A binder for this site faced a mixed chemical problem: it had to cover aromatic and aliphatic side chains spread over strands and helices, while accommodating the charged groups and exposed backbone among them. The target was a transcriptional coactivator p15 (PC4) C-terminal domain-containing protein from Autobranchia, possibly a single domain of it, and the binder was a nanobody. All structures and binding effects described here were computed, not measured.

Target sequence: MTSSSSCGSIGFHRSKFVQAKEWKDQIRIDVREWELKDGKLIPTRKGISLSLNRWKLLTNSFDKLDQALAEQKDHSSHLGRNVYSSVQARANCVNIRQYWLPPNETEVVPTRKGITLRPGEYAKLKDVASVIGDFVPELNSIVPCPYSSDHQNQLGFLRCSECNPDNFLVW

Starting nanobody: QVQLQESGGGLVQAGGSLRLSCAASGSELRLNAAGWYRQAPGKQREFVAISGLLSTKYAGSVKGRFTISRDNAKNTVYLQMNSLEPEDTAVYYCNVLKGDEEYWGQGTQVTVSA

Co-folded model of the target and the binder:
């Protein structure tokens, strides 16, 4: 098996930062690499901005992500539309990433909108998740789309562009 | 439009402490990255500290001596500066990043005498 997959690229020592921010009148949770450039600490393109709905689904996936890391097994959890959290067992890391199906292709590919977390970084993300509701109280009223009553049957689930795990054709 | 007002600068002897404040208006700081930069005479402005929601980062030269914090109810970010050294003498600027837009305060002078 190759030893060069996934977390091997993490030798780059950038700071990973979690912040709330507003976009199109909605609060999002941004998980992103930041770098010192020309004397300023600025966000890079390596990261992902999650709706509060997708953030809650991420936190709901922590138990399965933890189990996958401990058991050294692959895992993937749908966070809405084309966004997934996953464990690549051989790389021993957690990935939060957007995927898409390129035109005229048959295989889904990862996009650059995502972040890969080493176990220590993932643990810090979970620490943030345990207290974030104090700072973003809007999270307290969110019921993630798959758990709403109108999505509890398979037809409602598959009709929703956010809930359908095979919705890779939309950005 | 975000407006930033720094305060708390002054003259202090080496080994002393100061607390800088940066009050923001026009945006909620909990939805922004906020931080501090400084510029000594004849030098380029340099990073000191930044606070996201719960994440902080410090320049190596101030780590362990300076602490950034927030009071979201007062819409204010603070820089507690302990064990001050003459090399910390500079104008300190508050900085807020709101999406792709950056905002700066007017600066507050910190002078550390030997």
């Amino acid at each position: 098996m190759t030893s060069s997959s996934s977390c091997g690229s993490i030798g780059f020592h950038r700071s990973k930062f979690v912040q709330a921010k507003e976009w199109k009148d909605q609060i999002r949770i941004d998980v992103r690499e930041w770098e010192l450039k020309d004397g300023k600490l600025i966000p890079t393109r390596k990261g992902i901005s999650l709706s509060l709905n997708r953030w809650k689904l991420l936190t709901n996936s922590f138990d399965k992500l933890d189990q996958a890391l401990a058991e050294q097994k692959d895992h993937s959890s749908h966070l809405g539309r084309n966004v997934y959290s996953s464990v690549q067992a051989r790389a021993n890391c957690v990935n939060i990433r957007q995927y898409w199906l390129p035109p005229n292709e048959t295989e889904v590919v990862p996009t650059r909108k995502g972040i890969t977390l080493r176990p220590g970084e993932y643990a810090k993300l979970k620490d943030v998740a345990s207290v974030i509701g104090d700072f973003v109280p809007e999270l307290n009223s969110i019921v993630p789309c798959p758990y709403s009553s109108d999505h509890q049957n398979q037809l409602g689930f598959l009709r929703c562009s956010e809930c359908n795990p095979d919705n890779f054709l939309v950005w | 439009q975000v407006q930033l007002q720094e305060s708390g600068g002054g003259l202090v002897q080496a080994g002393g402490s100061l607390r800088l404040s940066c009050a923001a208006s026009g945006s909620e700081l909990r939805l922004n990255a906020a931080g501090w930069y400084r510029q000594a005479p004849g030098k380029q402005r340099e990073f000191v500290a930044i606070s996201g929601l719960l994440s902080t980062k410090y320049a190596g030269s101030v780590k362990g001596r300076f602490t950034i914090s927030r009071d979201n109810a007062k819409n204010t970010v603070y820089l507690q500066m302990n064990s001050l050294e003459p090399e910390d003498t500079a104008v300190y600027y508050c900085n807020v990043l709101k999406g792709d837009e950056e905002y700066w305060g007017q600066g507050t002078q910190v002078t550390v005498s030997a």

Numbering ran sequentially along each chain rather than following an antibody scheme. Every mutation was in the nanobody, and each mutant was built on and compared with the parent, the best design up to that point.

## Mutant 1: positions 30, 50 and 51

The first mutant carried Arg30→Val/Ile50→Gly/Ser51→Met. In CDR1, Arg30 had formed a salt bridge with target Glu138 and a hydrogen bond to the Phe135 backbone. In CDR2, Ile50 had rested on target Phe17, Trp34 and Leu41, while Ser51 had no stable contact. The mutant was flagged as probably binding more loosely, and was discarded. No reliable pose emerged, although removing the Ile50 side chain plausibly left a hydrophobic gap.

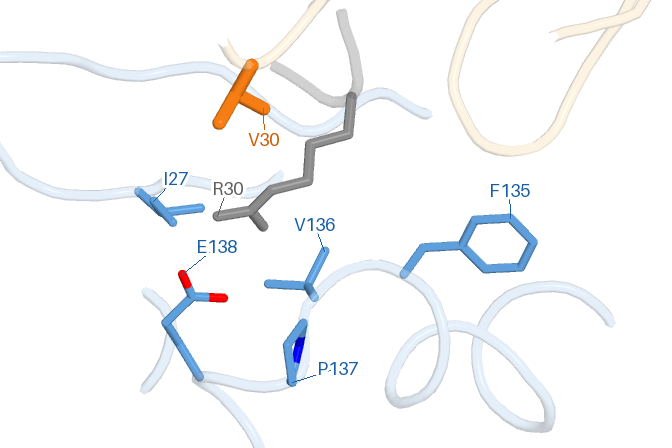
Arg30→Val near target Phe135 and Glu138, overlaid on the parent's pose, with the old side chain gray, the new one orange and target residues blue. Each close-up shows one of several predicted models, with close polar atoms joined by dashes; the text goes by what most predictions agree on, which may be fewer bonds.

## Mutant 2: positions 33, 54 and 57

Ala33→Leu/Leu54→Gly/Lys57→Met altered three contacts: Ala33 with target Trp34, Leu54 with helical Val128, Val131 and Phe135, and Lys57 with Phe17, Leu41 and, through a hydrogen bond, Ser15. The combination was expected to improve binding greatly and became the parent. Leu33 added target Gln19, Met57 packed against all three of lysine's partners, and Gly54 only grazed the helix. Fuller packing without a partly buried charge may have helped, but no mutation was isolated.

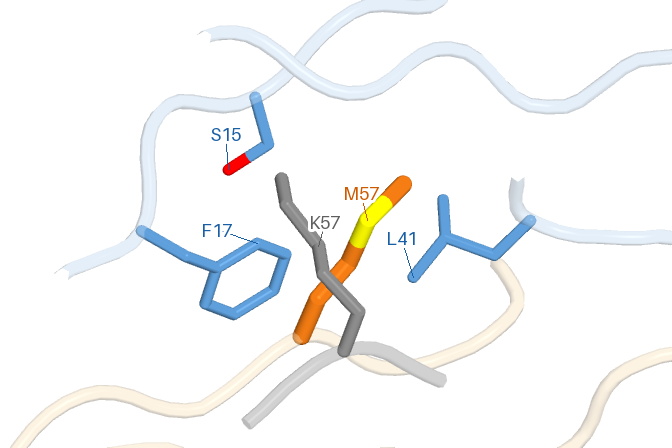
Lys57→Met beside target Ser15, Phe17 and Leu41.

## Mutant 3: positions 52 and 57

In Gly52→Leu/Met57→Ile, the glycine had lain at the fringe of target Val18 and Phe135, and the methionine had spanned Ser15, Phe17 and Leu41. For this binder, the pair was predicted to hinder binding and was dropped. Both new residues touched only target Phe17, which Ile50 no longer contacted. Crowding at 52 or shorter reach at 57 could have been responsible.

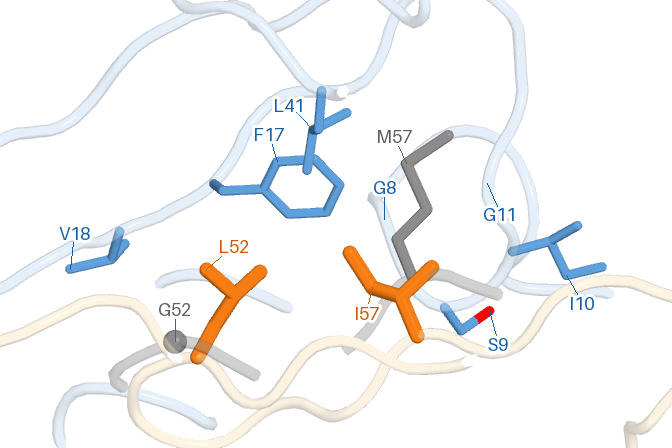
Met57→Ile and Gly52→Leu near target Phe17, Val18 and Leu41.

## Mutant 4: positions 31 and 55

Leu31→His/Ser55→Ile replaced a leucine lying against target Ile27 and a serine just brushing Phe17 and Val18. The predicted outcome was a large loss of affinity, so the parent stood. Without a trustworthy pose, the contacts offered no explanation.

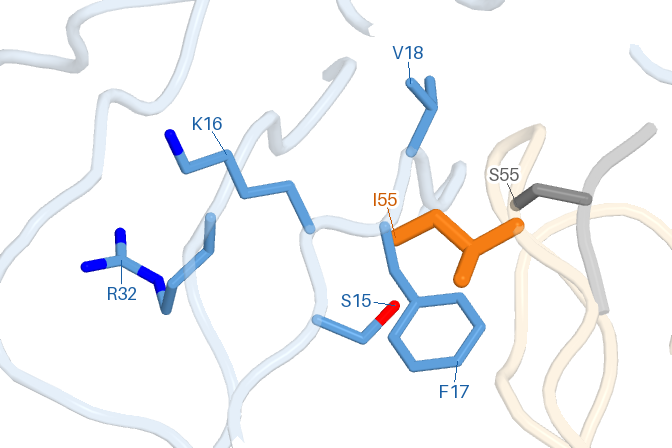
Ser55→Ile near target Phe17 and Val18, overlaid on the parent's pose.

## Mutant 5: positions 30 and 99

Arg30→Phe/Gly99→Asn exchanged an arginine engaging target Phe135 and Glu138, and a CDR3 glycine with no steady partner. Applied to the parent, the pair favored binding in the model and was carried forward. The pose shifted: Phe30 lay against target Val131 and Phe135, and Asn99 hydrogen-bonded to the Glu22 backbone. Leu31 gained a backbone hydrogen bond with target Ala20, while Leu53 lost one with Val18. The new contacts apparently outweighed those given up, including the salt bridge.

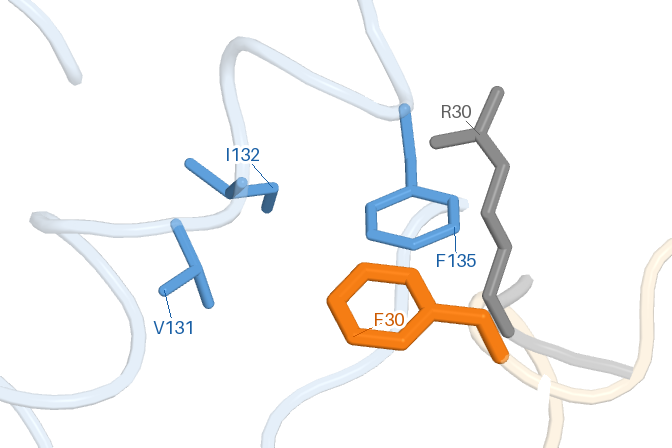
Arg30→Phe beside target Val131, Ile132 and Phe135, with the old binder overlaid on the new pose.

## Mutant 6: position 30

Phe30→Val shrank the side chain that covered target Val131 and Phe135. It was flagged as probably indistinguishable from the parent, which was retained. Val30 kept only the Phe135 contact, suggesting that an aromatic ring was dispensable here.

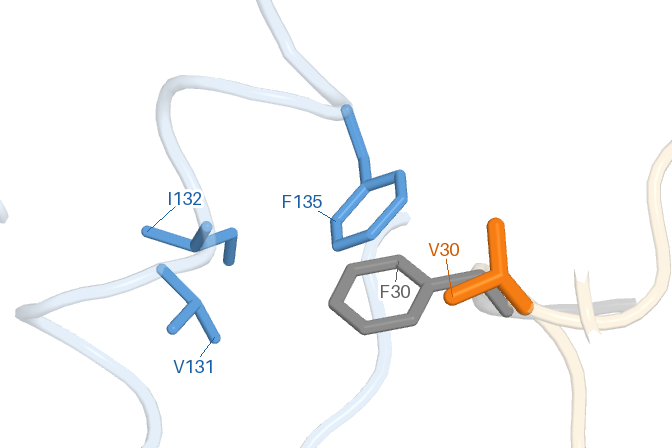
Phe30→Val beside target Val131, Ile132 and Phe135.

## Mutant 7: positions 30, 31 and 55

Phe30→Tyr/Leu31→Phe/Ser55→Lys again changed the contact with target Val131 and Phe135. Leu31 had touched target Ala20 and Phe135, and Ser55 had met Phe17 and hydrogen-bonded to the Lys16 backbone. The set was expected to weaken binding and was not kept. Tyr30 lost target Val131, and Phe31 gained Val136 but lacked the Ala20 hydrogen bond. Lys55 also lost its hydrogen bond and brought a positive charge near target Lys16, a possible penalty.

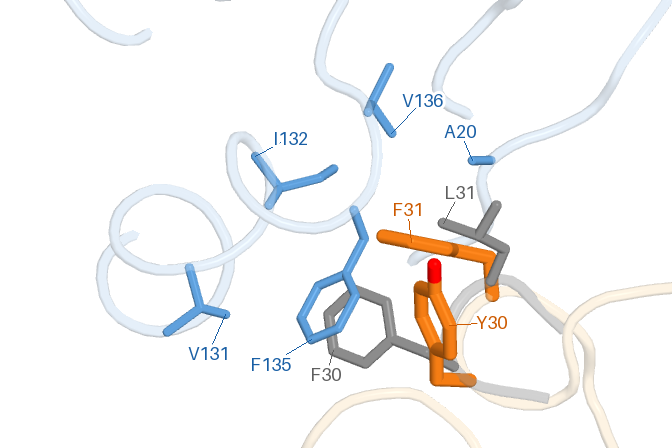
Leu31→Phe and Phe30→Tyr near target Ala20, Val131, Phe135 and Val136.

## Mutant 8: position 31

Leu31→Phe alone replaced the leucine that packed against target Ala20 and Phe135 and shared a backbone hydrogen bond with Ala20. For this binder, it was computed to be binding-neutral, and leucine stayed. Added contact with target Val136 perhaps offset the missing bond. The previous loss therefore probably involved Tyr30, Lys55 or the combination.

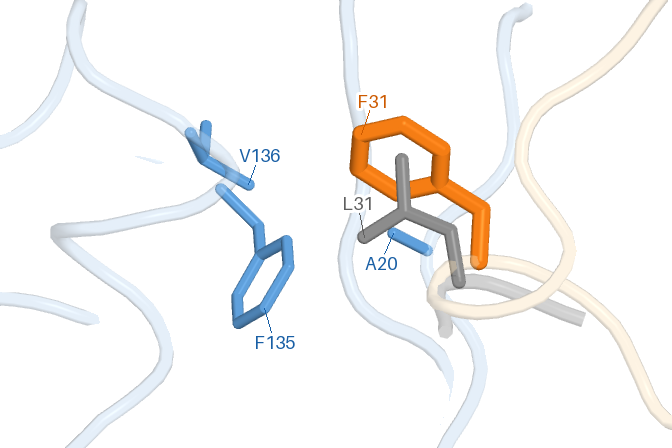
Leu31→Phe beside target Ala20, Phe135 and Val136.

## Mutant 9: positions 33 and 97

Leu33→Tyr/Leu97→Lys changed two residues resting on target Trp34, with Leu33 also touching Phe17 and Gln19. The prediction was a large loss of affinity, and both were rejected. In a shifted pose, Tyr33 met target Leu41, Lys97 scarcely reached it, and hydrogen bonds to the Ala20 and Leu41 backbones disappeared. The tryptophan's nonpolar face probably accommodated the added bulk or charge poorly.

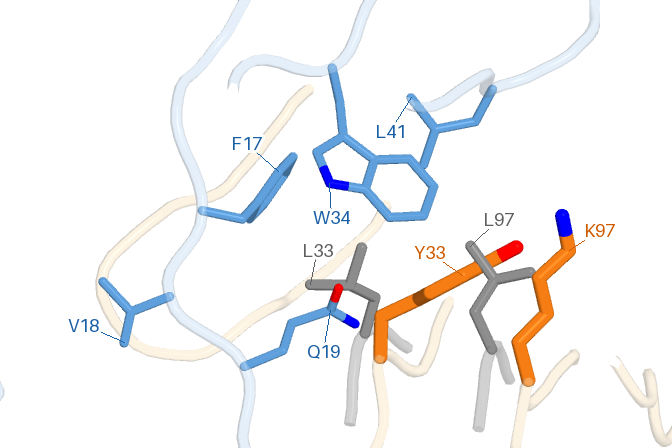
Leu33→Tyr and Leu97→Lys near target Phe17, Gln19, Trp34 and Leu41.

## Mutant 10: positions 33 and 50

Leu33→Ser/Ile50→Leu altered the leucine on target Phe17, Gln19 and Trp34 and the isoleucine on Phe17 and Leu41. Applied to the parent, it disfavored modelled binding and was set aside. Leu50 kept both partners, but Ser33 retained only Phe17, and the pose moved, giving up hydrogen bonds to target Ala20, Gly39 and Leu41 while gaining one to Lys16. Serine was plausibly too small and polar to cover Trp34.

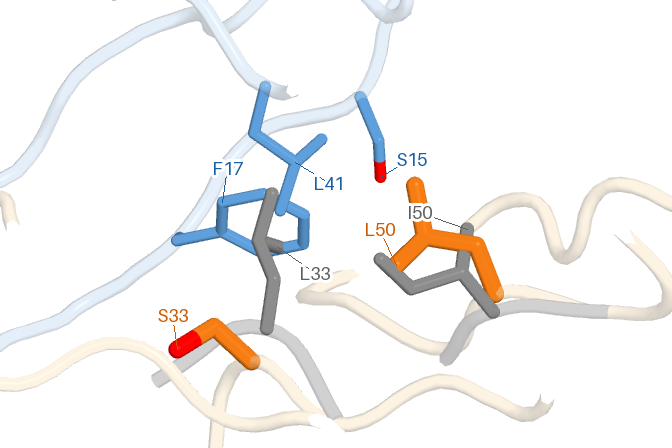
Ile50→Leu and Leu33→Ser near target Ser15, Phe17 and Leu41, with the old binder overlaid on the new pose.

## Mutant 11: position 97

Leu97→Ile moved the branch point of a CDR3 side chain lying on target Trp34. It was flagged as probably tighter than the parent and was adopted. Ile97 had the same partner, so the contacts did not explain the gain; a better fit to the ring was one possibility.

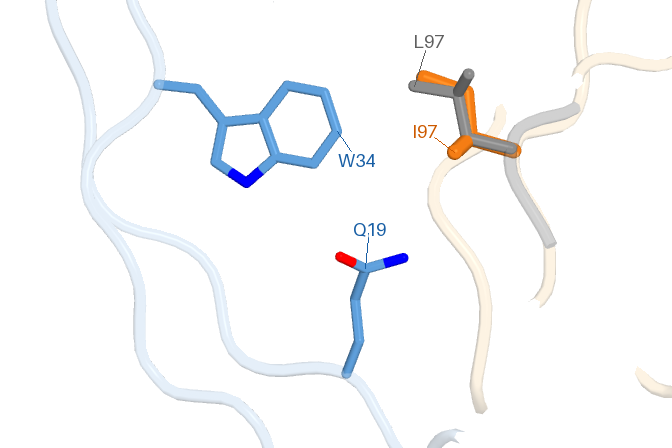
Leu97→Ile beside target Gln19 and Trp34.

## Mutant 12: position 56

Thr56→Ser removed a methyl group from a residue only marginally touching target Ser15 and Phe17. It was expected to leave binding as it was, and threonine remained. Ser56 was equally peripheral, which may explain the tolerance, although framework Tyr37 lost contact with target Lys40.

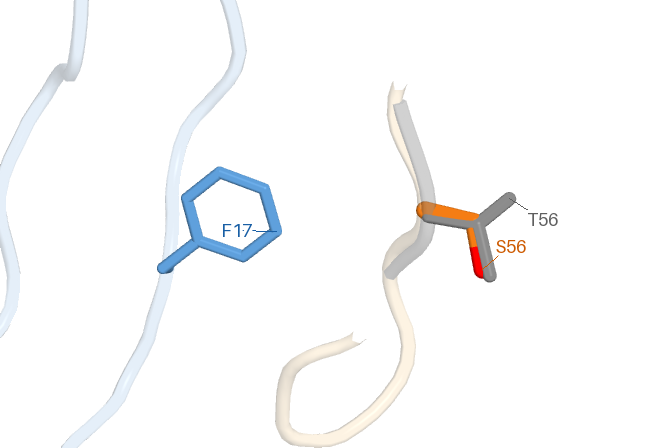
Thr56→Ser near target Phe17.

## Mutant 13: positions 30, 52 and 54

Phe30→Tyr/Gly52→Tyr/Gly54→Tyr replaced the ring on target Val131 and Phe135, and two glycines that skimmed Phe17 and Lys124, respectively. For this binder, the set was predicted to hinder binding severely and was abandoned. Tyr30 kept only Phe135, Tyr52 lay along target residues 17–19 and hydrogen-bonded to the Ala20 backbone, and Tyr54 reached Asp127 and Val131. However, the pose shifted and Leu31 lost Ala20, suggesting that the added bulk displaced better interactions.

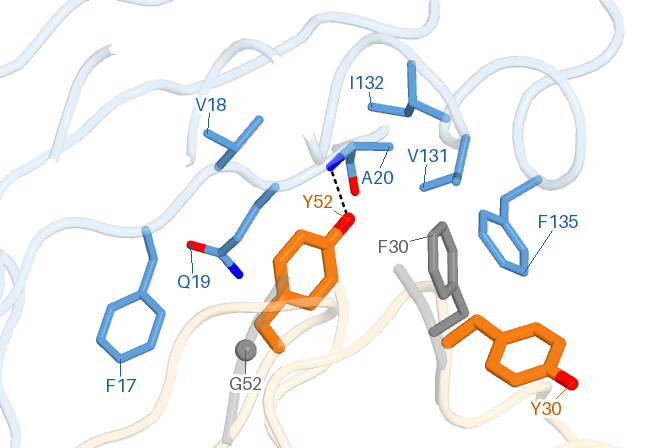
Gly52→Tyr and Phe30→Tyr near target Phe17, Gln19, Ala20 and Phe135.

## Mutant 14: positions 31 and 55

Before Leu31→Thr/Ser55→Trp, the leucine had touched target Ala20, Phe135 and Val136, and the serine Phe17; they had hydrogen-bonded to the Ala20 and Lys16 backbones, respectively. The predicted outcome was a gain of affinity, giving a new parent. Thr31 maintained a hydrogen bond to Ala20 and added target Gln19 and Ile132. Trp55 bridged target strand residues 16–18 and helical Glu121, Lys124, Leu125 and Val128. Burial of its broad indole ring was a plausible cause, though neither mutation was tested alone.

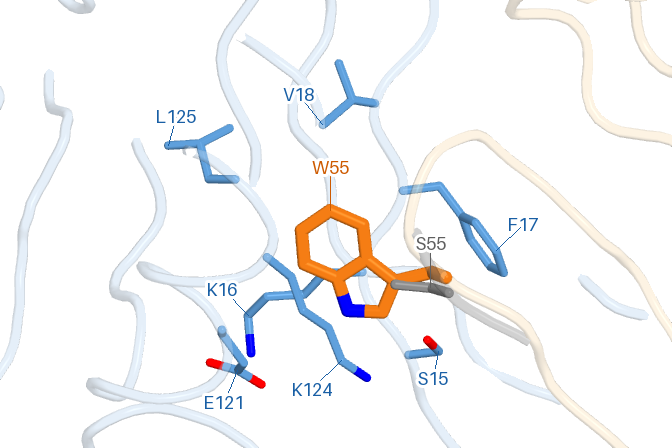
Ser55→Trp among target Lys16, Phe17, Val18, Glu121, Lys124 and Leu125.

## Mutant 15: position 33

Leu33→Val shortened the side chain touching target Phe17, Gln19 and Trp34. Applied to the parent, it strongly disfavored computed binding and was rejected. Val33 no longer reached Phe17, Thr31 lost its hydrogen bond to target Ala20, and Phe47 and Leu53 lost target Leu41 and Phe135, respectively. Leucine's reach seemed to support the surrounding interface.

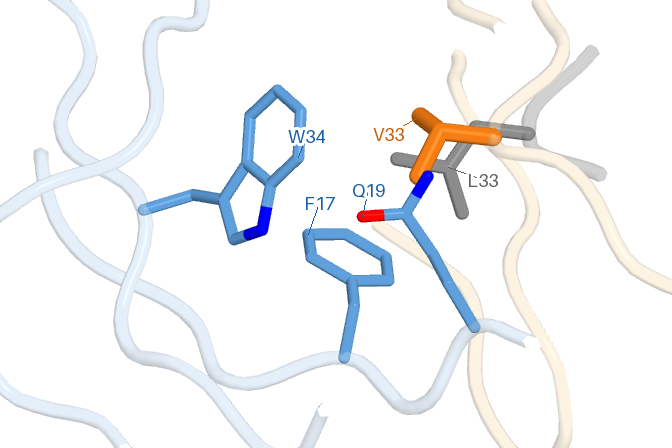
Leu33→Val beside target Phe17, Gln19 and Trp34.

## The resulting design

Mutant 14 was the best overall, with a confidently modelled interface and far better predicted binding than the starting nanobody. It carried Arg30→Phe/Leu31→Thr/Ala33→Leu/Leu54→Gly/Ser55→Trp/Lys57→Met/Leu97→Ile/Gly99→Asn.

Final nanobody: QVQLQESGGGLVQAGGSLRLSCAASGSELFTNLAGWYRQAPGKQREFVAISGLGWTMYAGSVKGRFTISRDNAKNTVYLQMNSLEPEDTAVYYCNVIKNDEEYWGQGTQVTVSA

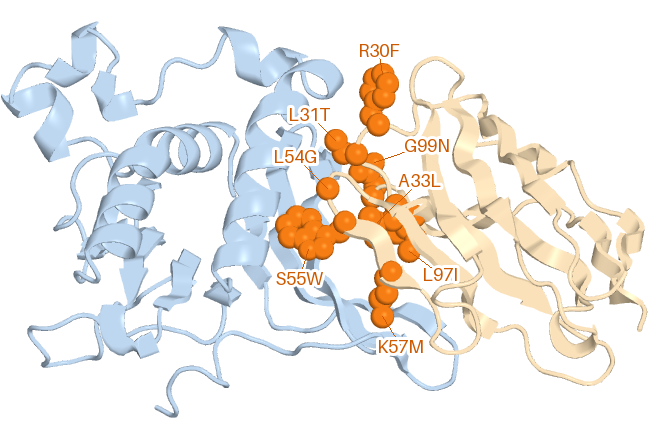
The final complex, with the target pale blue, the binder pale orange and side chains differing from the start as orange spheres.

The predictions favored nonpolar coverage of target Phe17, Trp34 and Leu41. Single mutations supported leucine at binder position 33 and isoleucine at 97, with Ile50 and Met57 completing the patch. Toward the target helices, the favored design offered Trp55, Leu53 and a hydrophobic residue at 30, where valine served about as well as phenylalanine. Polar anchors surrounded this core: binder Thr31, Tyr37, Phe47 and Asn99 hydrogen-bonded to target backbone, while Asp100 and Glu102 paired with target Lys21 and Lys40.

The clearest change to avoid was shortening Leu33. Serine or tyrosine at 33, lysine at 55 or 97, tyrosine at 30, and bulky replacements for Gly52 or Gly54 also accompanied predicted losses, but only in combinations, so their individual costs remained uncertain.